A phenylalanine on a strand of the target, an SMI1/KNR4 family protein from Alcaligenaceae, offers its ring to a nanobody. Around it lie a proline, a helix bearing both polar and nonpolar side chains, and neighboring loops.

Target sequence: MTFEEACLRLSAWIALSQGALIDTGHTERQAFCRTRAVHEAELHAFEQAHNLALPKSYRRFLIEVGAVEIFSGEKTAGIDILPPADIADFSASVFSNYGEDLFPQVLLAVSLPKFGYFGGFLMGSTEQNYSLFYPDIPPELWIEESEPLDFESWLVQLVNSRATKV

Starting nanobody: QVQLVETGGGSVQAGDSLTLSCAASERIPDTARIGWYRQVPGKEREPVAALLVGDDDTNYADSVEGRFTISRDNAKNTMYLRMSSLKPEDTAVYYCAAHIWYSRIEEKLYWGQGTQVTVSS

Predicted complex (target, then binder):
Amino acid sequence: MTFEEACLRLSAWIALSQGALIDTGHTERQAFCRTRAVHEAELHAFEQAHNLALPKSYRRFLIEVGAVEIFSGEKTAGIDILPPADIADFSASVFSNYGEDLFPQVLLAVSLPKFGYFGGFLMGSTEQNYSLFYPDIPPELWIEESEPLDFESWLVQLVNSRATKV
Amino acid sequence: QVQLVETGGGSVQAGDSLTLSCAASERIPDTARIGWYRQVPGKEREPVAALLVGDDDTNYADSVEGRFTISRDNAKNTMYLRMSSLKPEDTAVYYCAAHIWYSRIEEKLYWGQGTQVTVSS
């Protein structure tokens, strides 16, 4: 499965589900919705406000699929791929747990309450800059101890596994 | 604001069983991940067991798999760690934690104050 095929599958599941539980071939039914369509002007405004360039793969996902809430179960939370407008608020919430703030050096763009994790981008690199972050690890260790991933490859694995692997 | 209080720690012999309790001051919502952590002086705090409240899915550290069981009682707002076949290496201060998601982008991490478990040879 390619990244483009994963995006098409998510778009098809979003259209079918519209927030309702559907059968994806997983043992449990799952829900998918677009929380917001994302446009180039919004991406540009965020980049200007924070003097940064959004990762190309994240930008591509947002334009092609949008901001989404995916793989929600009947009794379980899902995974949110956030629009840029929500990154600052999410970062403020997360970093308030610690007394250290890595925004915007770390962009927390993925909320994973399904697993109790955070996902985001290490802005010091342009390649393999996606990572998962764990709440029990203090942020001072996130950059040096993270194992960066390719966001596109991570998304393909998530979609292929129906979020049984993250 | 949630307060967590651990109880049930103490001194036991190797091979014994012990159950820790963690009482929460409020109901823990289904969007939470709850867990037990432990810390030996001079070492970093390490995860022991976790439970996803919504589906009761559990996860354990390799060193305790098959010996420890995390569970909860919703009526009492209490979670438990049942520890069996205890080893001297299990000696630590045990902390409970709750990671609560109030929305897609609002979450909070709460820690208890800890309870000592000492396992003698």
């Amino acid at each position: 499965m390619t990244f483009e095929e994963a995006c098409l599958r998510l778009s098809a599941w979003i259209a079918l589900s519209q927030g309702a539980l559907i059968d994806t071939g997983h043992t449990e039914r799952q829900a998918f919705c677009r929380t917001r369509a994302v446009h180039e002007a919004e991406l540009h405004a965020f980049e200007q406000a924070h003097n940064l360039a959004l990762p190309k793969s994240y930008r591509r996902f947002l334009i092609e699929v949008g901001a989404v809430e995916i793989f929600s179960g009947e009794k379980t939370a899902g995974i949110d791929i956030l629009p840029p407008a929500d990154i600052a608020d999410f970062s403020a919430s997360v970093f308030s747990n610690y007394g250290e703030d890595l925004f915007p050096q770390v962009l927390l763009a993925v909320s994973l309450p399904k697993f109790g994790y955070f996902g985001g981008f290490l802005m010091g690199s342009t390649e393999q800059n996606y990572s998962l972050f764990y709440p029990d690890i203090p942020p001072e260790l996130w950059i040096e101890e993270s194992e960066p991933l390719d966001f596109e490859s991570w998304l393909v694995q998530l979609v292929n596994s129906r979020a049984t692997k993250v | 604001q949630v307060q967590l209080v651990e109880t049930g720690g103490g001194s036991v012999q190797a091979g014994d069983s012990l159950t820790l309790s963690c009482a929460a001051s409020e109901r823990i919502p289904d969007t939470a991940r709850i867990g037990w952590y432990r810390q030996v002086p001079g070492k970093e705090r390490e995860p022991v067991a976790a439970l996803l409240v919504g589906d009761d899915d559990t996860n354990y550290a390799d060193s305790v798999e098959g010996r420890f069981t995390i569970s909860r009682d919703n009526a009492k707002n209490t979670m438990y760690l049942r520890m069996s076949s205890l080893k001297p290496e299990d000696t630590a201060v045990y902390y409970c934690a709750a990671h609560i998601w109030y929305s897609r982008i609002e979450e909070k991490l709460y820690w208890g104050q800890g309870t000592q478990v000492t396992v003698s040879s």

Structures and outcomes here are all computed, and nothing is measured in a laboratory. Residues are numbered sequentially along each chain, without an antibody numbering scheme.

That phenylalanine is the target's F118, and the nanobody meets it with H99, W101 and E107 from its third binding loop, CDR3. Each variant is made from the running best and compared with it, beginning with the starting design.

## Variant 1: R33V

What happens when the nanobody's R33, in CDR1, becomes a valine?

Prediction: The modelled interface deteriorates sharply. R33 rests against the target's G116, where the absence of a side chain leaves backbone accessible. Short, branched valine may lack the reach to cover that spot, although the variant has no reliable placement on the target to confirm this. The starting design remains the running best.

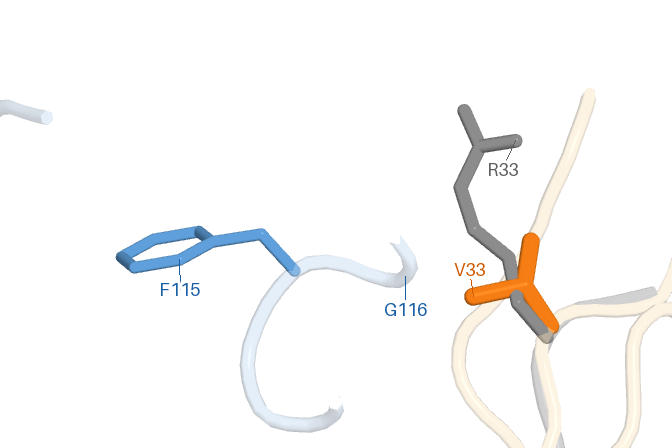
R33V is overlaid on the earlier pose near F115 and G116, with the old side chain gray, the new one orange and target residues blue. Throughout, dashed lines are the polar contacts of just the one model drawn; the discussion ignores those that don't recur across predictions.

## Variant 2: H99N

How does the nanobody fare with H99N in CDR3?

Prediction: Predicted affinity falls steeply. The histidine ring lies against the target's F118 and P135. Asparagine is smaller and has no ring, so it plausibly leaves these nonpolar surfaces poorly covered in this design. The resulting complex is too uncertain to read, and H99 stays.

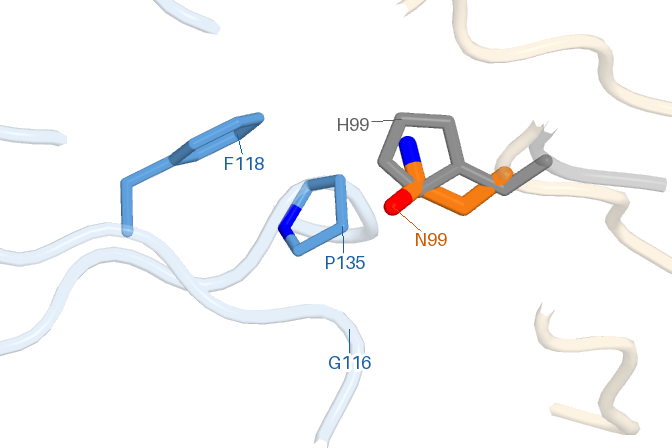
H99N is shown with the target's G116, F118 and P135.

## Variant 3: G54F

What does a phenylalanine do in place of the binder's G54, in CDR2?

Prediction: The modelled interface deteriorates greatly. G54 only grazes the target's loop at K75 and T76, and the variant finds no dependable binding position. A large ring may crowd that loop, or CDR2 may need a backbone shape that glycine adopts easily. The replacement is dropped.

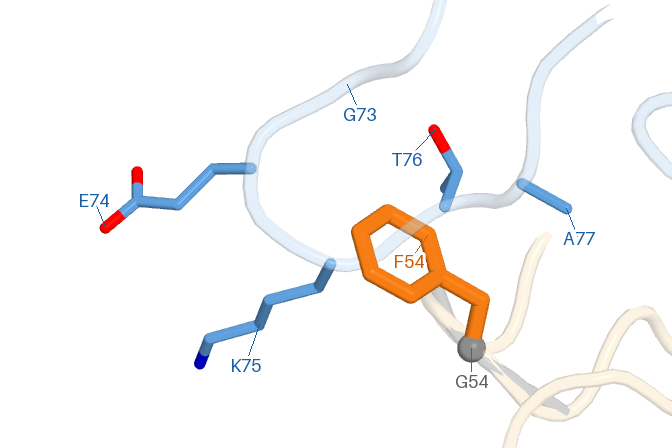
G54F is overlaid on the earlier pose beside the target's loop from G73 to A77.

## Variant 4: L52D and E107K

What follows from combining L52D in CDR2 with E107K in CDR3?

Prediction: There is a large fall in predicted affinity. L52 leans on the target's F115, while E107 hydrogen-bonds to S93, N97 and the backbone of V94 and lies against V94 and F118. One replacement puts a charge on a nonpolar contact, and the other reverses a charge. With no trustworthy complex, the loss cannot be divided between them, and neither is kept.

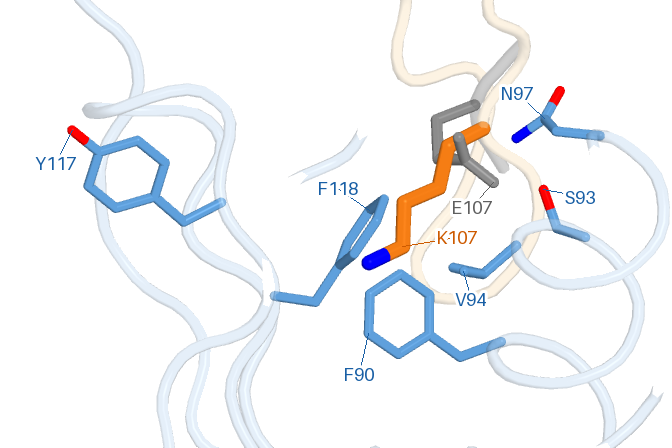
E107K is overlaid on the earlier pose near the target's S93, V94, N97 and F118.

## Variant 5: W101I and L109D

How does CDR3 respond to W101I together with L109D?

Prediction: The modelled interface deteriorates severely. W101 spreads over the target's P113, G116 and F118. L109 touches N97 and P135, and its backbone hydrogen-bonds to N97. Isoleucine offers less surface than tryptophan, and aspartate brings charge beside a proline, so either could explain why the nanobody no longer docks convincingly. Both are discarded.

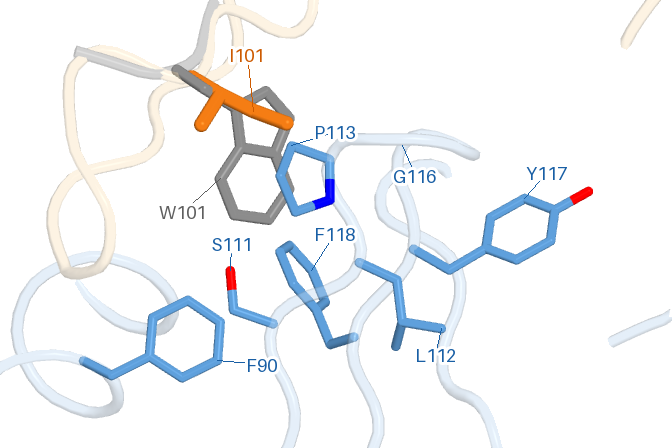
W101I is overlaid on the earlier pose near the target's P113, G116 and F118.

## Variant 6: G54L

And if the binder's G54 becomes a leucine?

Prediction: Predicted affinity drops a long way. L54 rests on the target's T76, and the binder's R33 gains contact with P135 and a salt bridge to D136. However, CDR3 loses the contacts of I105 with D86 and L109 with P135, along with E107's backbone hydrogen bond to S93. The framework's E44 also approaches the target's like-charged E140.

The added bulk seems to shift the nanobody at CDR3's expense, so glycine is retained.

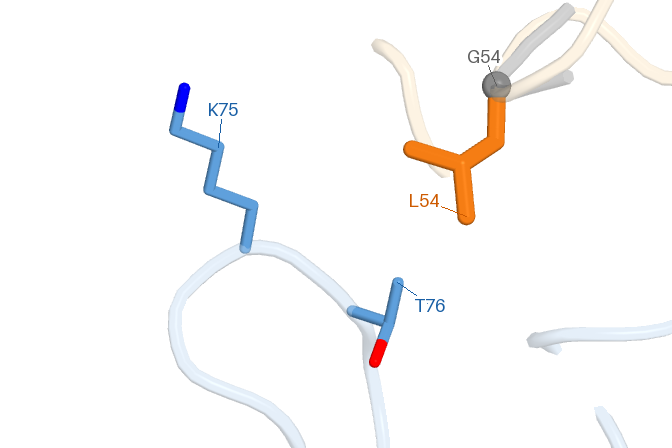
G54L is shown beside the target's K75 and T76, with the old binder laid onto the new pose.

## Variant 7: D55E and H99K

What comes of pairing D55E in CDR2 with H99K in CDR3?

Prediction: The modelled interface deteriorates drastically, leaving no credible arrangement of the two proteins. D55 sits against the target's T76, and glutamate keeps its charge while adding length. Lysine exchanges the ring beside F118 and P135 for a flexible, charged chain. That looks like the harsher change, but the pair cannot establish it, and both are set aside.

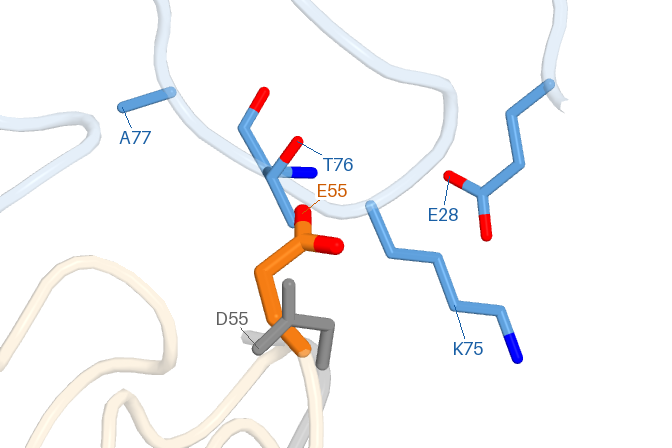
D55E is overlaid on the earlier pose near the target's E28, K75, T76 and A77.

## Variant 8: D55W and E106V

What is the effect of D55W in CDR2 alongside E106V in CDR3?

Prediction: A steep fall in predicted affinity follows. D55 contacts the target's T76, whereas E106 only brushes S93. Both acids give way to hydrophobic residues, which may suit these polar neighbors poorly. The variant's placement is too doubtful to show which matters more, and the running best is unchanged.

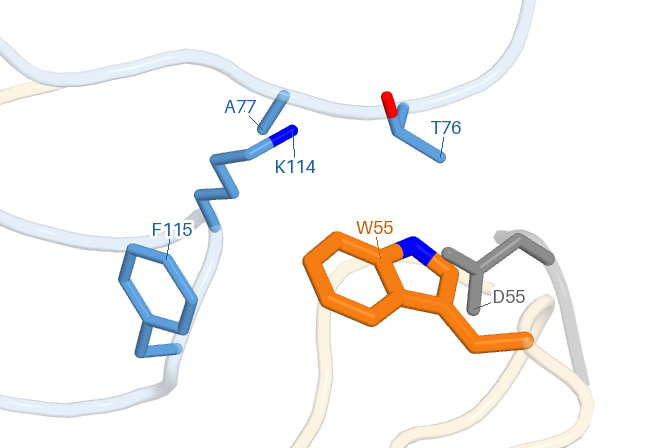
D55W is shown with the target's T76, A77, K114 and F115.

## Variant 9: W101L

How does W101L behave as the only replacement in CDR3?

Prediction: Predicted affinity falls heavily, and no reliable complex emerges. Leucine is hydrophobic, but it probably cannot span the target's P113, G116 and F118 as the flat double ring of tryptophan does. Together with the isoleucine in variant 5, this suggests that size and shape matter here. W101 stays.

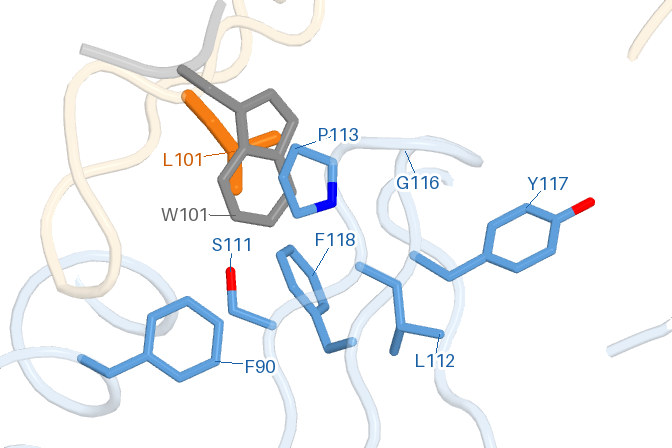
W101L is overlaid on the earlier pose near the target's P113, G116 and F118.

## Variant 10: H99D

What about an aspartate in place of H99 in CDR3?

Prediction: The modelled interface deteriorates sharply, to the point that new contacts cannot be assigned. Like asparagine, aspartate gives up the ring that meets the target's F118 and P135. It also carries a negative charge that neither side chain can compensate. The replacement is not carried forward.

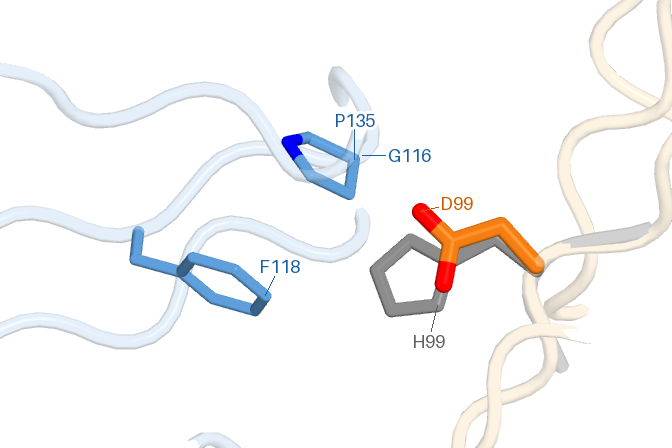
H99D is overlaid on the earlier pose near the target's G116, F118 and P135.

## Variant 11: R33N and E106H

Where does R33N in CDR1, joined by E106H in CDR3, take the design?

Prediction: Predicted affinity falls far below that of the running best. Asparagine, like valine earlier, is much shorter than the arginine that reaches the target's G116. Histidine alters a position only lightly in touch with S93. Lost reach is a plausible cause, but the binding position is uncertain and E106H may contribute. Neither is adopted.

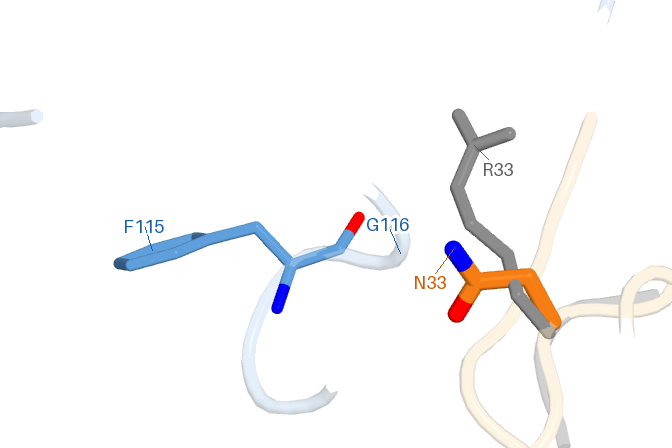
R33N is overlaid on the earlier pose beside the target's F115 and G116.

## Variant 12: R33N and E107S

What if R33N is paired with E107S in CDR3?

Prediction: The modelled interface deteriorates greatly and yields no dependable complex. Besides the shortened side chain facing the target's G116, there is now a serine that is probably too small to cover V94 and F118 as glutamate does. Either loss might suffice, and the starting design is still the running best.

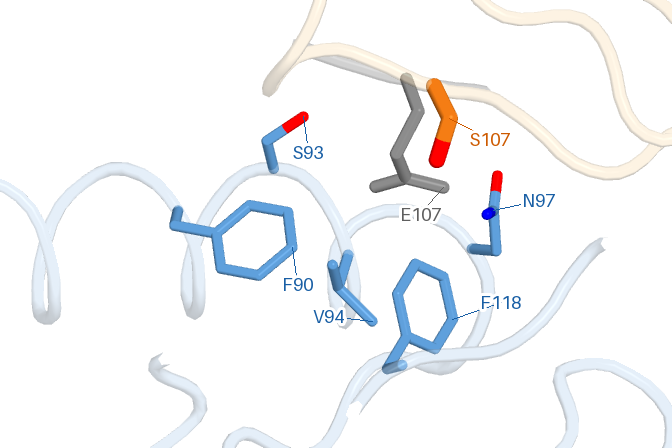
E107S is shown with the target's F90, S93, V94, N97 and F118.

## Variant 13: H99L

How does a leucine compare with the binder's H99?

Prediction: Predicted affinity falls, though less than with the earlier replacements here. L99 still touches the target's F118 and P135, suggesting that nonpolar bulk partly substitutes for the ring. The binder's R33 gains contacts with Y117 and P135, but L109 loses P135, and E44 nears the target's negatively charged E140. Histidine is kept.

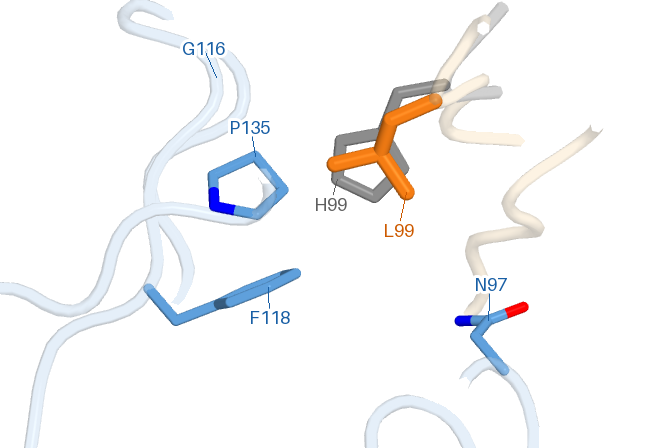
H99L is shown with the target's N97, G116, F118 and P135.

## Variant 14: H99N and E107F

What happens when CDR3 takes H99N and E107F together?

Prediction: The modelled interface improves. N99 keeps contact with the target's P135 but leaves F118. F107 lies against V94, N97, F118 and P135, giving up glutamate's side-chain hydrogen bonds while its backbone bonds to S93 and N97. The binder's W101 gains Y117, and L109 loses P135.

Since H99N alone causes a large loss, E107F makes the difference when N99 is present, probably by supplying the nonpolar cover that asparagine lacks. E107F is not tried alone, so whether N99 helps is unknown. Both replacements enter the new running best.

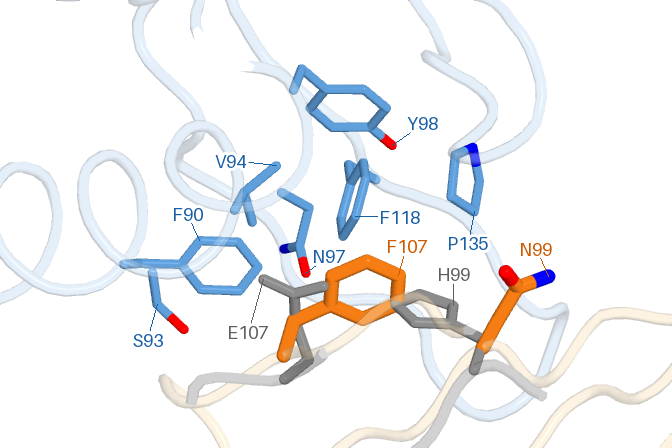
E107F and H99N are shown with the target's S93, V94, N97, F118 and P135.

## Variant 15: L52D

What does L52D in CDR2 do to this running best?

Prediction: Predicted affinity rises. L52 lies against the target's F115, whereas D52 meets K114 and forms a salt bridge with it. The binder's R33 takes up contact with F115 and hydrogen-bonds to the backbone of K114. These gains apparently outweigh the lost contacts of W101 with Y117 and I105 with L82, and the approach of E44 to the target's E145.

L52D is carried forward. The loss in variant 4 may therefore reflect E107K or the different CDR3 background.

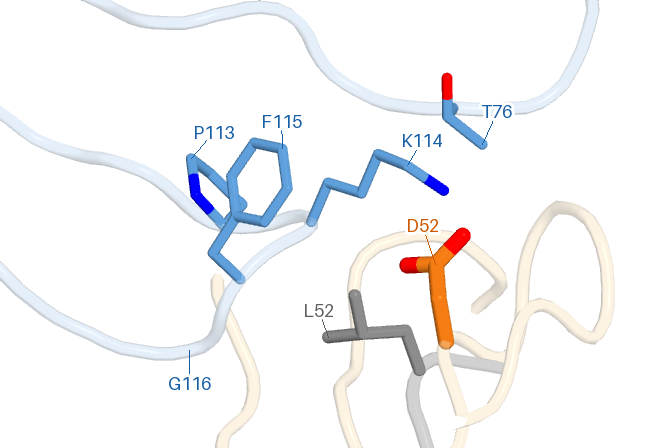
L52D is shown with the target's T76, P113, K114, F115 and G116.

## Variant 16: D55S

What is the result of exchanging D55 in CDR2 for serine?

Prediction: The modelled interface deteriorates. In the running best, D55 touches the target's T76 and forms a salt bridge with K114, while S55 merely skims K75 and T76. The binder's D52 and D57 lose their own bridges to K114, and R104 loses L82. The aspartates seem to hold the lysine as a group, and D55 stays.

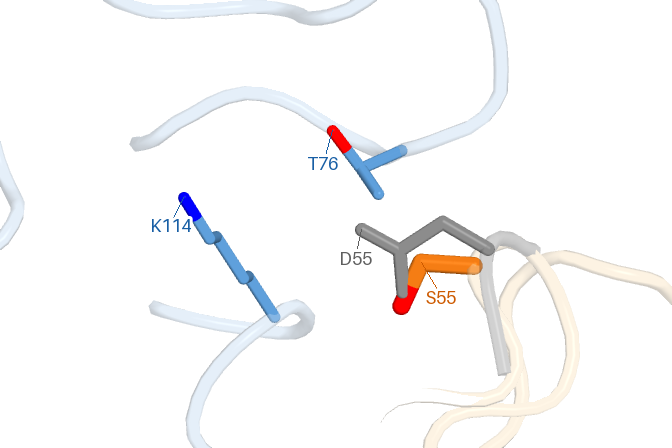
D55S is shown with the target's T76 and K114.

## Variant 17: G54W and F107Q

How does the design respond to G54W in CDR2 with F107Q in CDR3?

Prediction: Predicted affinity falls steeply, with no convincing placement for the nanobody. Tryptophan adds bulk beside the target's K75 and T76, where phenylalanine and leucine already fare poorly. Glutamine removes the ring covering V94, F118 and P135 while N99 is still present. Either could be responsible, and neither is kept.

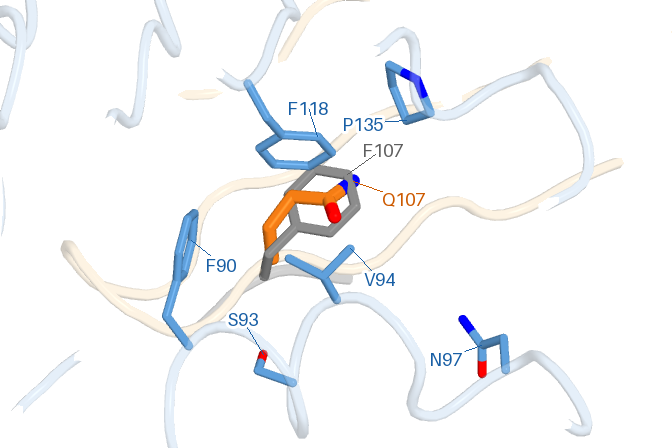
F107Q is shown with the target's S93, V94, N97, F118 and P135.

## Variant 18: D55W

What does D55W do by itself in CDR2?

Prediction: The modelled interface deteriorates sharply. W55 hydrogen-bonds to the target's T76 and rests against T76 and K114, but it cannot form aspartate's salt bridge. The binder's R33 loses its contact with F115 and its hydrogen bonds to the backbone of K114 and F115. R104 gains a backbone hydrogen bond to S111, and I105 regains L82, apparently too little to compensate.

As with serine, losing the charge probably matters, and the large ring may also disturb its neighbors. The replacement is dropped.

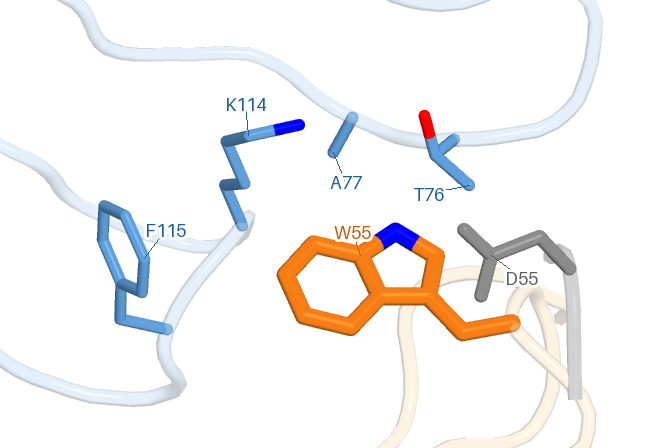
D55W is shown beside the target's T76, A77, K114 and F115.

## What this target wants from a binder

The best design overall is variant 15, carrying L52D, H99N and E107F. Its modelled interface is confident and greatly improved over the starting one.

Final nanobody: QVQLVETGGGSVQAGDSLTLSCAASERIPDTARIGWYRQVPGKEREPVAALDVGDDDTNYADSVEGRFTISRDNAKNTMYLRMSSLKPEDTAVYYCAANIWYSRIEFKLYWGQGTQVTVSS

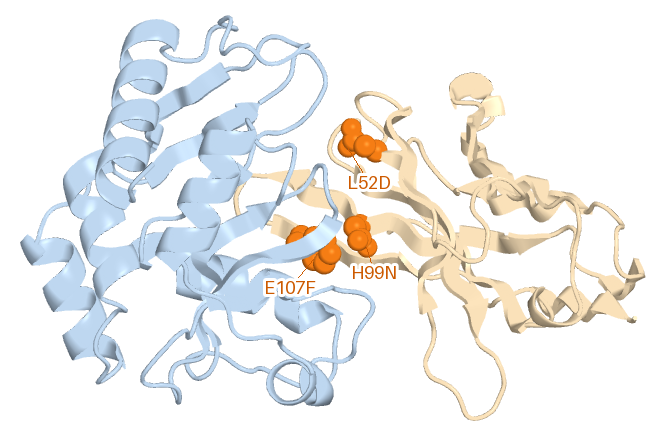
The final complex is shown with the target pale blue, the binder pale orange and the side chains that differ from the start as orange spheres.

The predictions favor broad aromatic cover around the target's F118. The binder's W101 spans L112, P113, G116 and F118 and hydrogen-bonds to S111, while F107 covers V94, F118 and P135. Asparagine at binder position 99, which bonds to the backbone of G116, is favored only in designs that also have F107.

Around the target's K114, the predictions favor negative charge from the binder's D52, D55 and D57. They also favor the long R33, which reaches the backbone of K114 and F115, and glycine at position 54.

Further support comes from the binder's R104, bridging to the target's D86, from I105 against D86 and F90, and from L109 against N97, Y98 and P135. The framework's Y37 and W111 meet the target's D136. None of these positions is varied alone, so their preferences remain open.

The predictions argue against shrinking W101 or R33, adding bulk at 54, removing the charge at 55, and placing a charge at 99 or a small polar residue there without F107.